# Designing a minibinder against phospholipase C

An exposed patch of β-sheet is an awkward thing to grip. Its backbone and polar side chains already hydrogen-bond with water, so a binder must offer substitute partners while covering the greasy side chains between them. Here the patch belongs to phospholipase C from Acetobacteraceae, and the binder has 89 residues.

Target sequence: MTSLFDFAQTNRQWEASLPRTDSYLADTRKSCTLPKPVVPARQTMPKQEAGQRPARALPYVLHANRLSHGALELANEGTQGAVLRIRDGYTARHYTLAAGQRLSVPLEAKAGQPLTVHGPNGFFRAFYGQDLPECRLRYDPAQSSVFLSLLHAGQAPRMLRIEDGYTHARHTVTVPPDAETATSWLLAASDNWYDLAVYDAHDGTLLMQFAGHMENGKPSRTDPHMGR

Starting binder: GYSLYNLSAEVTDLDTGRRYATPEPLLFALDEPGSPPQRQRVKVQDENGETIRVWIQVYLDADGEIEVEAESEDGRRLRARLKSAERLN

Modelled complex:
Amino acid sequence: MTSLFDFAQTNRQWEASLPRTDSYLADTRKSCTLPKPVVPARQTMPKQEAGQRPARALPYVLHANRLSHGALELANEGTQGAVLRIRDGYTARHYTLAAGQRLSVPLEAKAGQPLTVHGPNGFFRAFYGQDLPECRLRYDPAQSSVFLSLLHAGQAPRMLRIEDGYTHARHTVTVPPDAETATSWLLAASDNWYDLAVYDAHDGTLLMQFAGHMENGKPSRTDPHMGR
Amino acid sequence: GYSLYNLSAEVTDLDTGRRYATPEPLLFALDEPGSPPQRQRVKVQDENGETIRVWIQVYLDADGEIEVEAESEDGRRLRARLKSAERLN
Repeated sequence: MTSLFDFAQTNRQWEASLPRTDSYLADTRKSCTLPKPVVPARQTMPKQEAGQRPARALPYVLHANRLSHGALELANEGTQGAVLRIRDGYTARHYTLAAGQRLSVPLEAKAGQPLTVHGPNGFFRAFYGQDLPECRLRYDPAQSSVFLSLLHAGQAPRMLRIEDGYTHARHTVTVPPDAETATSWLLAASDNWYDLAVYDAHDGTLLMQFAGHMENGKPSRTDPHMGR
Repeated sequence: GYSLYNLSAEVTDLDTGRRYATPEPLLFALDEPGSPPQRQRVKVQDENGETIRVWIQVYLDADGEIEVEAESEDGRRLRARLKSAERLN
């Protein structure tokens, strides 16, 4: 009975299909492996569509953005509450975000520790290291796309390589100092699943990961003004 | 690979005819044609020093030519034109 209530609580809505089998029995071990760049392991949705069950639109529109000054900005723009698990090195904390809630989480000053965020329906964010460009993911469900918006406060341009875990496409993005850069990713071919890994283009270091599913809600996030 | 460029662009407000330019070169990495476009939010400046903030989008078309587009944040109708491109690699 208790496990059925866990399924109904926050994540039953991805219908306990593919992630349920993997996360149910292997979940005690998955947190130790998720800091690795395992973005390609998300192939179960596109490669296994023949076994995929019909799914209701889930009520989640979630954000987790690491700000350059060491805070993690969480937001739930969906219609129902969600639980996000934040792991900062070996410490894990859970945050319940009500519909419409935003929360700023102070981060511990642990140099070199990865920061990960797990949420329902494959929502995942990872940030590796301390000197990262500020990156925000924005949803545009009307165009079946997501945007990565990047801002870098350093003195020299930053070169990034971004890879899509579904298509393995690689694209190089420049982030000049003090100019916001945006790049868009079409999701129609992956049924609105996204799986983006961001590498330093110079040395190949994995910097950030953004994975999850874009729901067809009507959020007003198509043009967030960061500072005119 | 990719091609790295210093670009300059002219942006025309189609309603007023005012012309703006990028005051500093814009650095873009351009992948093969068909790659996701990139855009940068920049200030552009007219001959009198007046500035507006625009999105500049740059990509390679099917023939491998550099295309530049501009979009306003405030509903202005804009047209962009590439003025120069210096390949760095």

All structures and changes in binding described here are computed, not measured. Each trial alters the parent, meaning the best design so far. Residues belong to the binder unless marked as the target's.

## Trial 1: L4->F

L4, on the first strand, rests against target M159. Does L4->F weaken or strengthen binding?

Prediction: It weakens it greatly, and the parent stays. No reliable pose emerges; a rigid ring may be too bulky where leucine fits.

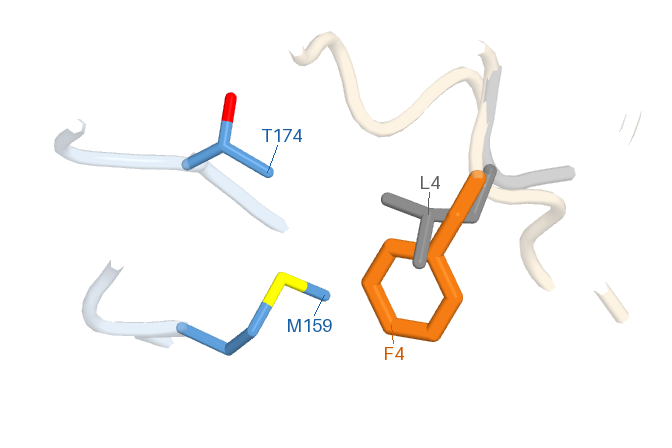
L4->F laid onto the parent's pose near target M159 and T174, with the old side chain gray, the new one orange and target residues blue. Only one of the repeated predictions is pictured each time, with dashes for its possible hydrogen bonds; the text goes by what most predictions agree on, which may be fewer bonds.

## Trial 2: R53->Y

R53, on the fifth strand, has no lasting target contact. Will R53->Y let the binder engage more strongly?

Prediction: No, about as strongly, so the parent stays. Tyrosine finds no partner either. The pose shifts and R41 loses its salt bridge to target E180, apparently at little cost.

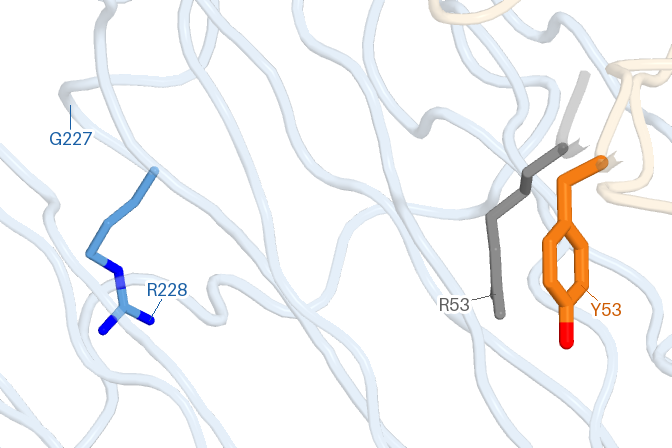
R53->Y with target G227 and R228.

## Trial 3: E73->F

E73 sits in a loop without a steady target partner. Would E73->F compromise the binder's hold?

Prediction: Yes, it probably would, and it is dropped. The model cannot place this variant confidently. No direct contact explains the loss, though an exposed loop may prefer a charged residue.

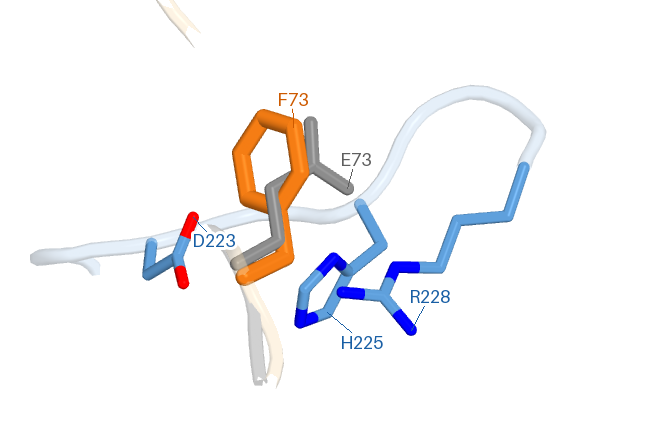
E73->F laid onto the parent's pose near target D223, H225 and R228.

## Trial 4: F28->P

F28, on the third strand, only grazes target T174. How does F28->P affect the thermodynamic favourability of binding?

Prediction: It falls steeply, leaving no dependable pose, and the parent stays. Proline lacks a backbone NH and may distort the strand that presents L27 and A29 to the target.

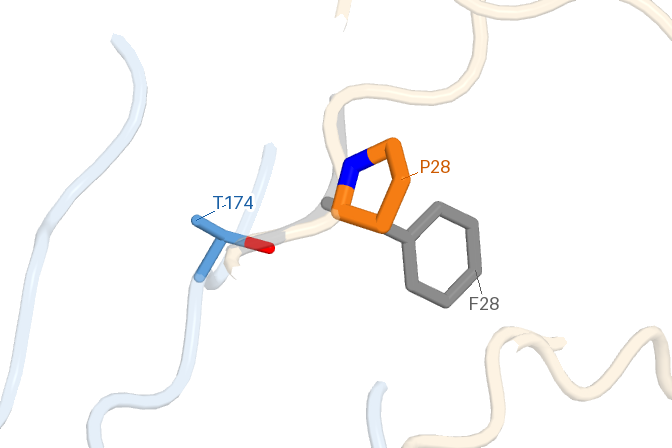
F28->P laid onto the parent's pose beside target T174.

## Trial 5: D31->N

D31, on the third strand, lies against target H171 and hydrogen-bonds to the backbone of target T172. How does the D31->N variant bind compared with the parent?

Prediction: More tightly, and it becomes the parent. Both contacts persist in a shifted pose. A neutral amide may be cheaper to pull out of water than a carboxylate.

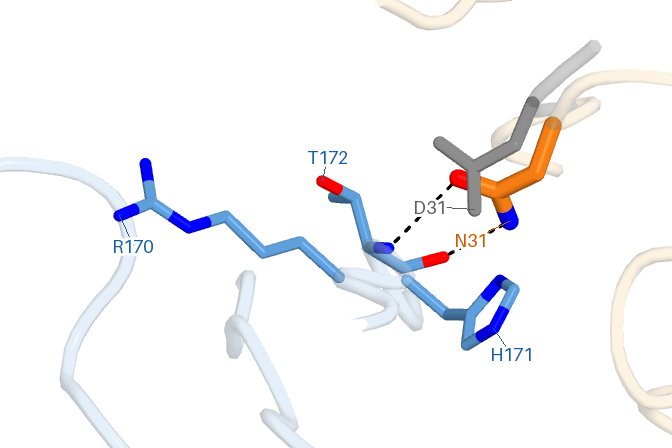
D31->N with target R170, H171 and T172.

## Trial 6: P36->L, Q38->W, R41->A

Loop residue P36 touches target H171 and W185. On the fourth strand, Q38 meets target V173 and hydrogen-bonds to target T172's backbone, while R41 lies against target E180, pairing backbones with it. Do P36->L, Q38->W and R41->A leave binding intact?

Prediction: No, they impair it severely and are discarded. L36 reaches target H171 and L186, W38 spreads over target V173, T174, T181 and T183, and A41 keeps only the backbone pairing. New hydrogen bonds form, but Q38's disappears, as do those of S35 and P37. These losses may matter, though no single replacement can be blamed.

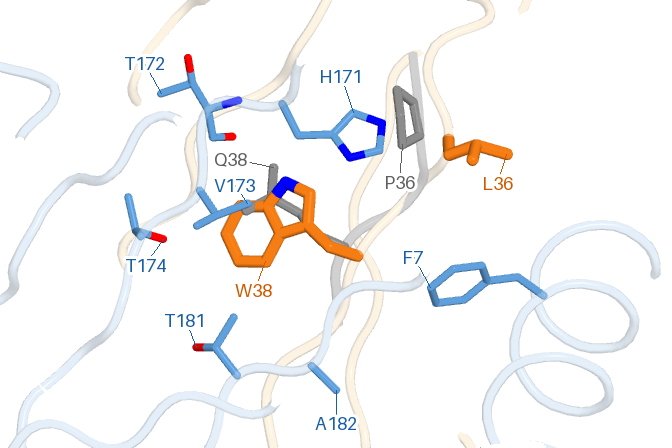
Q38->W and P36->L, with the parent laid onto the new pose, near target H171, V173, T174 and T181.

## Trial 7: L4->R, S35->K

L4 contacts target M159, and loop residue S35 hydrogen-bonds to target H171. Do L4->R and S35->K weaken or strengthen binding?

Prediction: They weaken it sharply, and the parent stays. No credible pose is found. Either long, charged side chain could be at fault, since one meets a greasy methionine and the other displaces a compact hydrogen-bonding group.

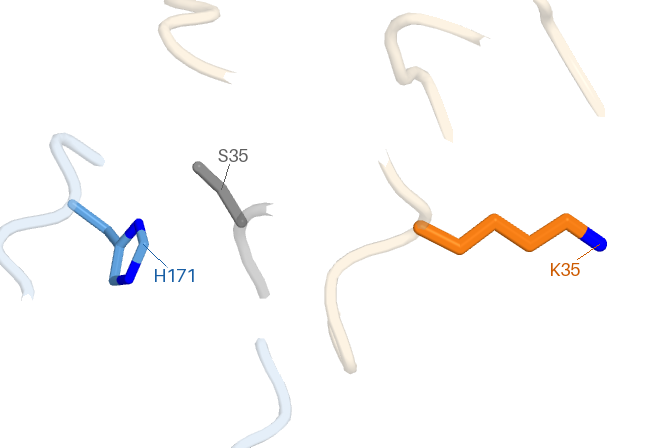
S35->K laid onto the parent's pose beside target H171.

## Trial 8: Q40->G

Q40, on the fourth strand, hydrogen-bonds to target T174 and touches target P176 and T181. Will Q40->G let the binder engage more strongly?

Prediction: No, far less strongly, so Q40 remains. The pose becomes uncertain. Glycine offers no side chain for these contacts and probably loosens the strand too.

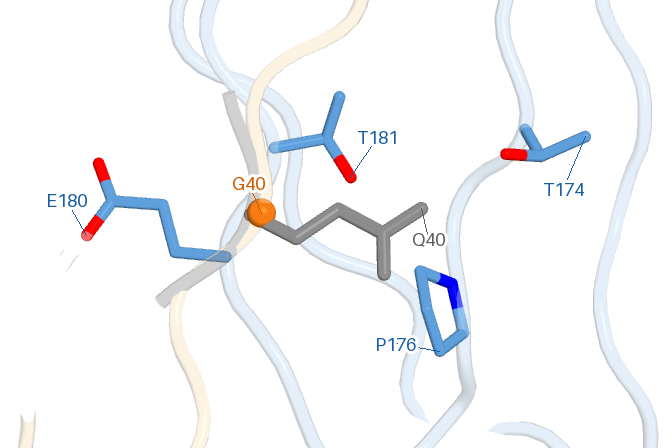
Q40->G laid onto the parent's pose near target T174, P176, E180 and T181.

## Trial 9: F28->L, P36->A, R41->F

F28 brushes target T174, P36 meets target H171 and W185, and R41 lies along target E180. Would F28->L, P36->A and R41->F compromise the hold?

Prediction: Yes, probably, and none is kept. L28 remains marginal, A36 moves to target S184, F41 retains just the backbone pairing, and S35 loses its hydrogen bond. A less rigid loop might contribute, but the effects cannot be separated.

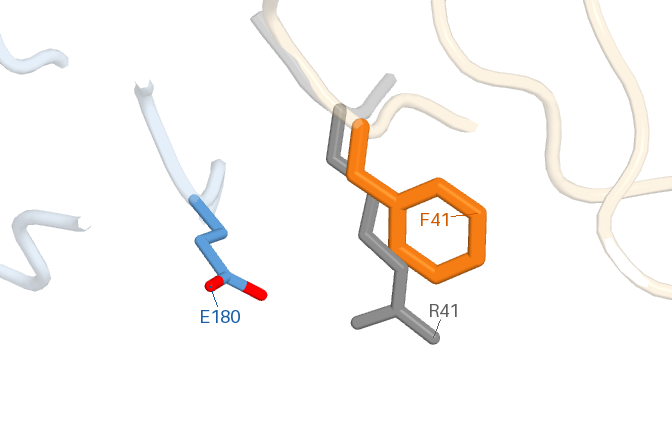
R41->F beside target E180.

## Trial 10: Y2->F

Y2, on the first strand, covers target M159 and T172. What does Y2->F do to the favourability of binding?

Prediction: It goes down, and the parent stays. Phenylalanine touches the same residues, but the pose shifts and P36 trades target W185 for S184. The hydroxyl seems useful, although no hydrogen bond accounts for it.

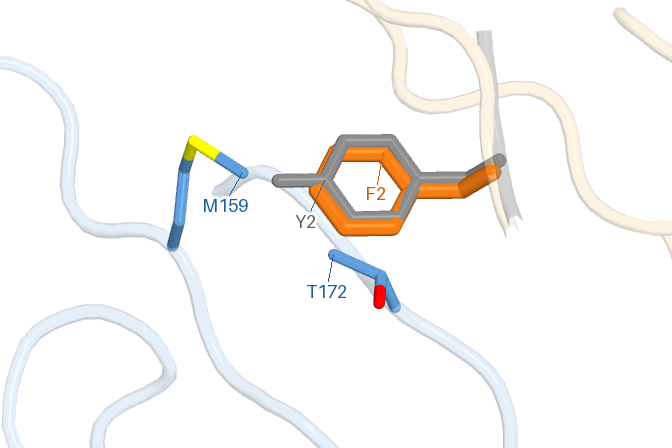
Y2->F with target M159 and T172.

## Trial 11: Y2->Q

Y2 presents its ring to target M159 and T172. How does the Y2->Q variant compare with the parent?

Prediction: It binds much more weakly, without a trustworthy pose, and is set aside. Glutamine is polar but has no ring. Together with trial 10, this suggests that both ring and hydroxyl count.

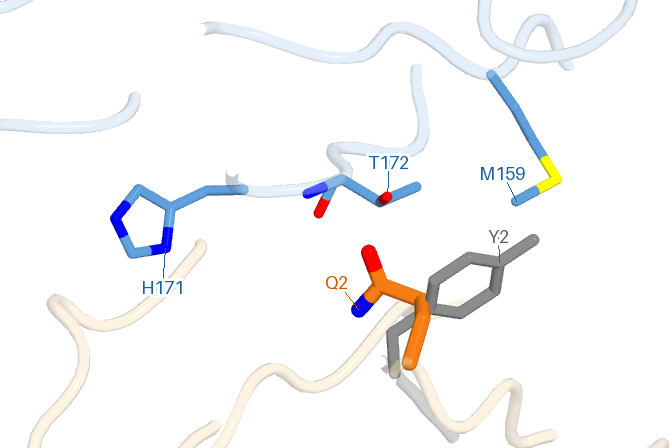
Y2->Q laid onto the parent's pose near target M159, H171 and T172.

## Trial 12: Y2->F, N31->D

Y2 and N31 both meet target T172, and also touch target M159 and H171, respectively. Do Y2->F and N31->D leave binding intact?

Prediction: No, they impair it badly, and the parent stays. The binder adopts a different pose, keeping these contacts and adding a hydrogen bond from D31 to target H171. Even so, the pair fares worse than Y2->F alone, which again suggests a preference for neutral N31.

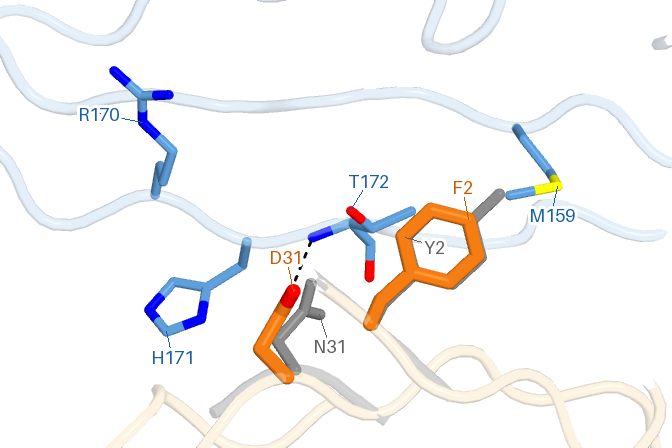
N31->D and Y2->F, with the parent laid onto the new pose, near target M159, R170, H171 and T172.

## Trial 13: R39->F, R41->K, E71->Y

R39 and R41 pair backbones with target A182 and E180, respectively, and R41 also leans on the latter. E71, on the sixth strand, has no steady contact. Do R39->F, R41->K and E71->Y weaken or strengthen binding?

Prediction: They strengthen it, and all three carry forward. Both pairings survive, F39 settles onto target A182, and Y71 finds no partner. Q38 gains a hydrogen bond to target T174's backbone, while S35 leaves target H171. Nonpolar cover over the paired strands may help, but no replacement is tested alone.

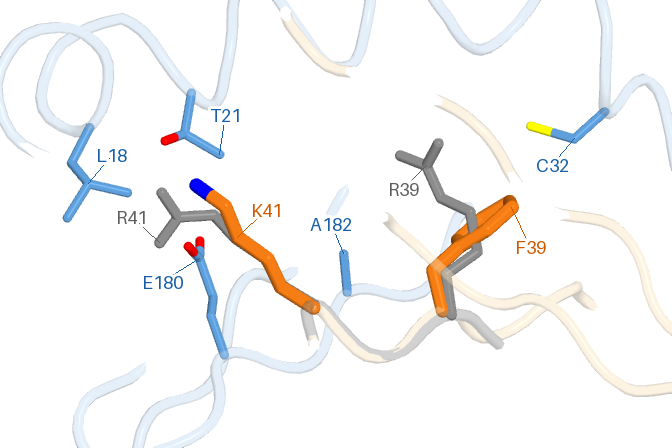
R39->F and R41->K, with the parent laid onto the new pose, near target E180 and A182.

## Trial 14: F28->W

F28 still only skims target T174. Will F28->W let the binder engage more strongly?

Prediction: No, less strongly, so F28 stays. Tryptophan adds no contact, and Q38 loses its hold on target V173 and T174. Since every variant at position 28 fares worse, phenylalanine may support the binder's own shape.

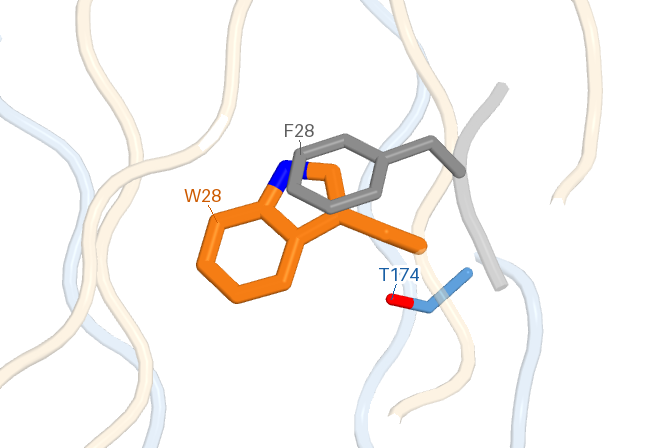
F28->W beside target T174.

## Trial 15: Y71->A

Y71 makes no consistent target contact. Would Y71->A compromise the hold?

Prediction: Unlikely; the hold probably tightens, and this becomes the parent. Alanine has no steady partner either, but as the pose shifts, R79 reaches target M1, while P37 and W55 each lose a contact. Removing the ring may make room for the target's N-terminal helix.

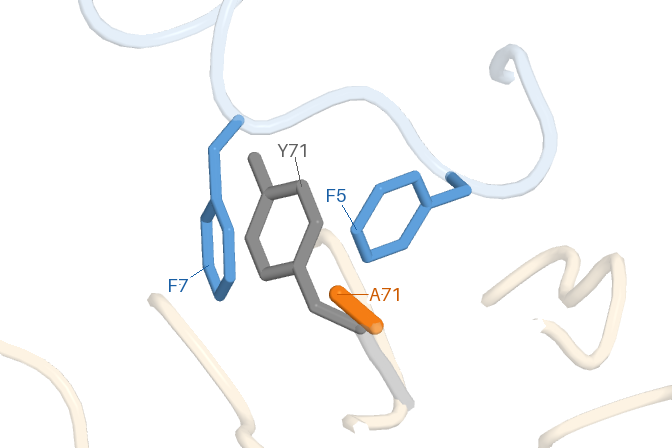
Y71->A, with the parent laid onto the new pose, near target F5 and F7.

## Trial 16: N31->Y, Q38->W, Q57->K

N31 and Q38 hydrogen-bond to the target backbone at T172, and Q38 also at T174. Q57, on the fifth strand, grazes target F7. How do N31->Y, Q38->W and Q57->K affect the favourability of binding?

Prediction: It drops steeply, and the parent stays. No convincing pose remains. Swapping two backbone-binding amides for large rings is a plausible cause, though K57 may share the blame.

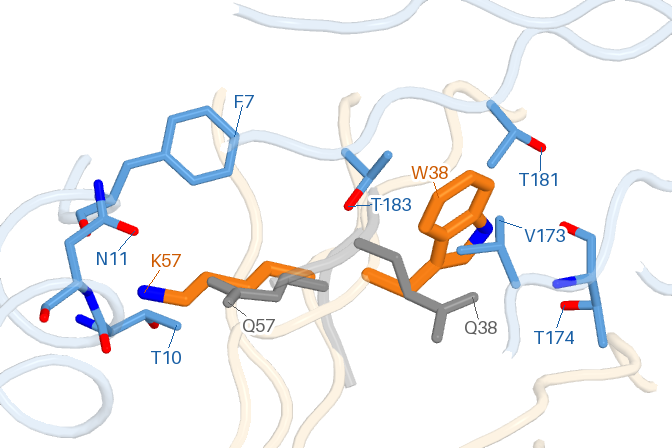
Q38->W and Q57->K laid onto the parent's pose near target F7, N11, V173 and T174.

## Trial 17: L14->P, L78->F

Both residues lie in loops: L14 has no steady contact, and L78 brushes target L4 and F5. How does the variant with L14->P and L78->F bind compared with the parent?

Prediction: More tightly, and both are kept. Neither new side chain holds the target, but F39 and W55 now reach target L4, and K41 forms a salt bridge with target E15, while R79 leaves target M1. The effect appears indirect, perhaps through reshaped loops.

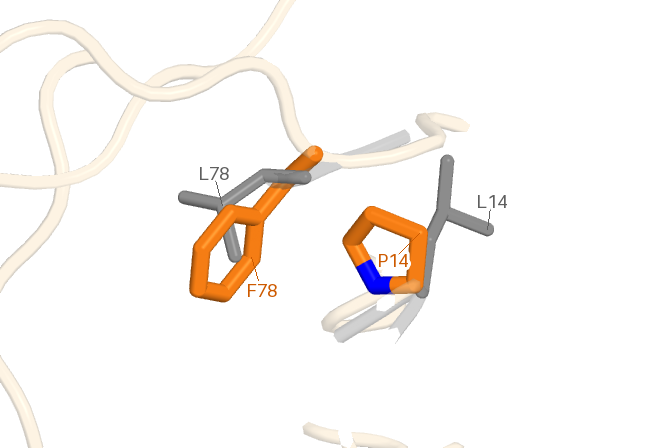
L78->F and L14->P, with the parent laid onto the new pose and no target residue close enough to draw.

## What the target wants

The best design carries L14->P, D31->N, R39->F, R41->K, E71->A and L78->F. It has a confidently modelled interface and is predicted to bind far better than the starting binder.

Final binder: GYSLYNLSAEVTDPDTGRRYATPEPLLFALNEPGSPPQFQKVKVQDENGETIRVWIQVYLDADGEIEVEAASEDGRRFRARLKSAERLN

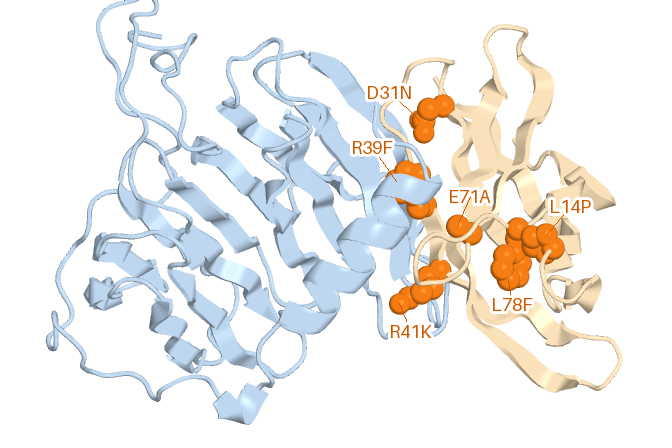
The final complex, with the target pale blue, the binder pale orange and side chains that differ from the start as orange spheres.

The predictions favor backbone pairing from positions 39 and 41 to target A182 and E180, flanked by neutral amides: N31, Q38 and Q40 hydrogen-bond along target T172 to T174. Tyrosine at 2 and leucine at 4 cover target M159, while L27, A29 and P36 add nonpolar contact.

Against the target's helix, the favored design places aromatic F39 and W55 on target L4 and F7, with a small residue at 71. K41 forms salt bridges with target E15 and E180, and E73 with target R12, although several of these contacts are never tested individually.

The predictions argue against negative charge at 31, glycine at 40 and rings at 4, 71 or 73. They also discourage losing Y2's ring or hydroxyl, disturbing F28 and, less certainly, exchanging the interface amides for bulky aromatics.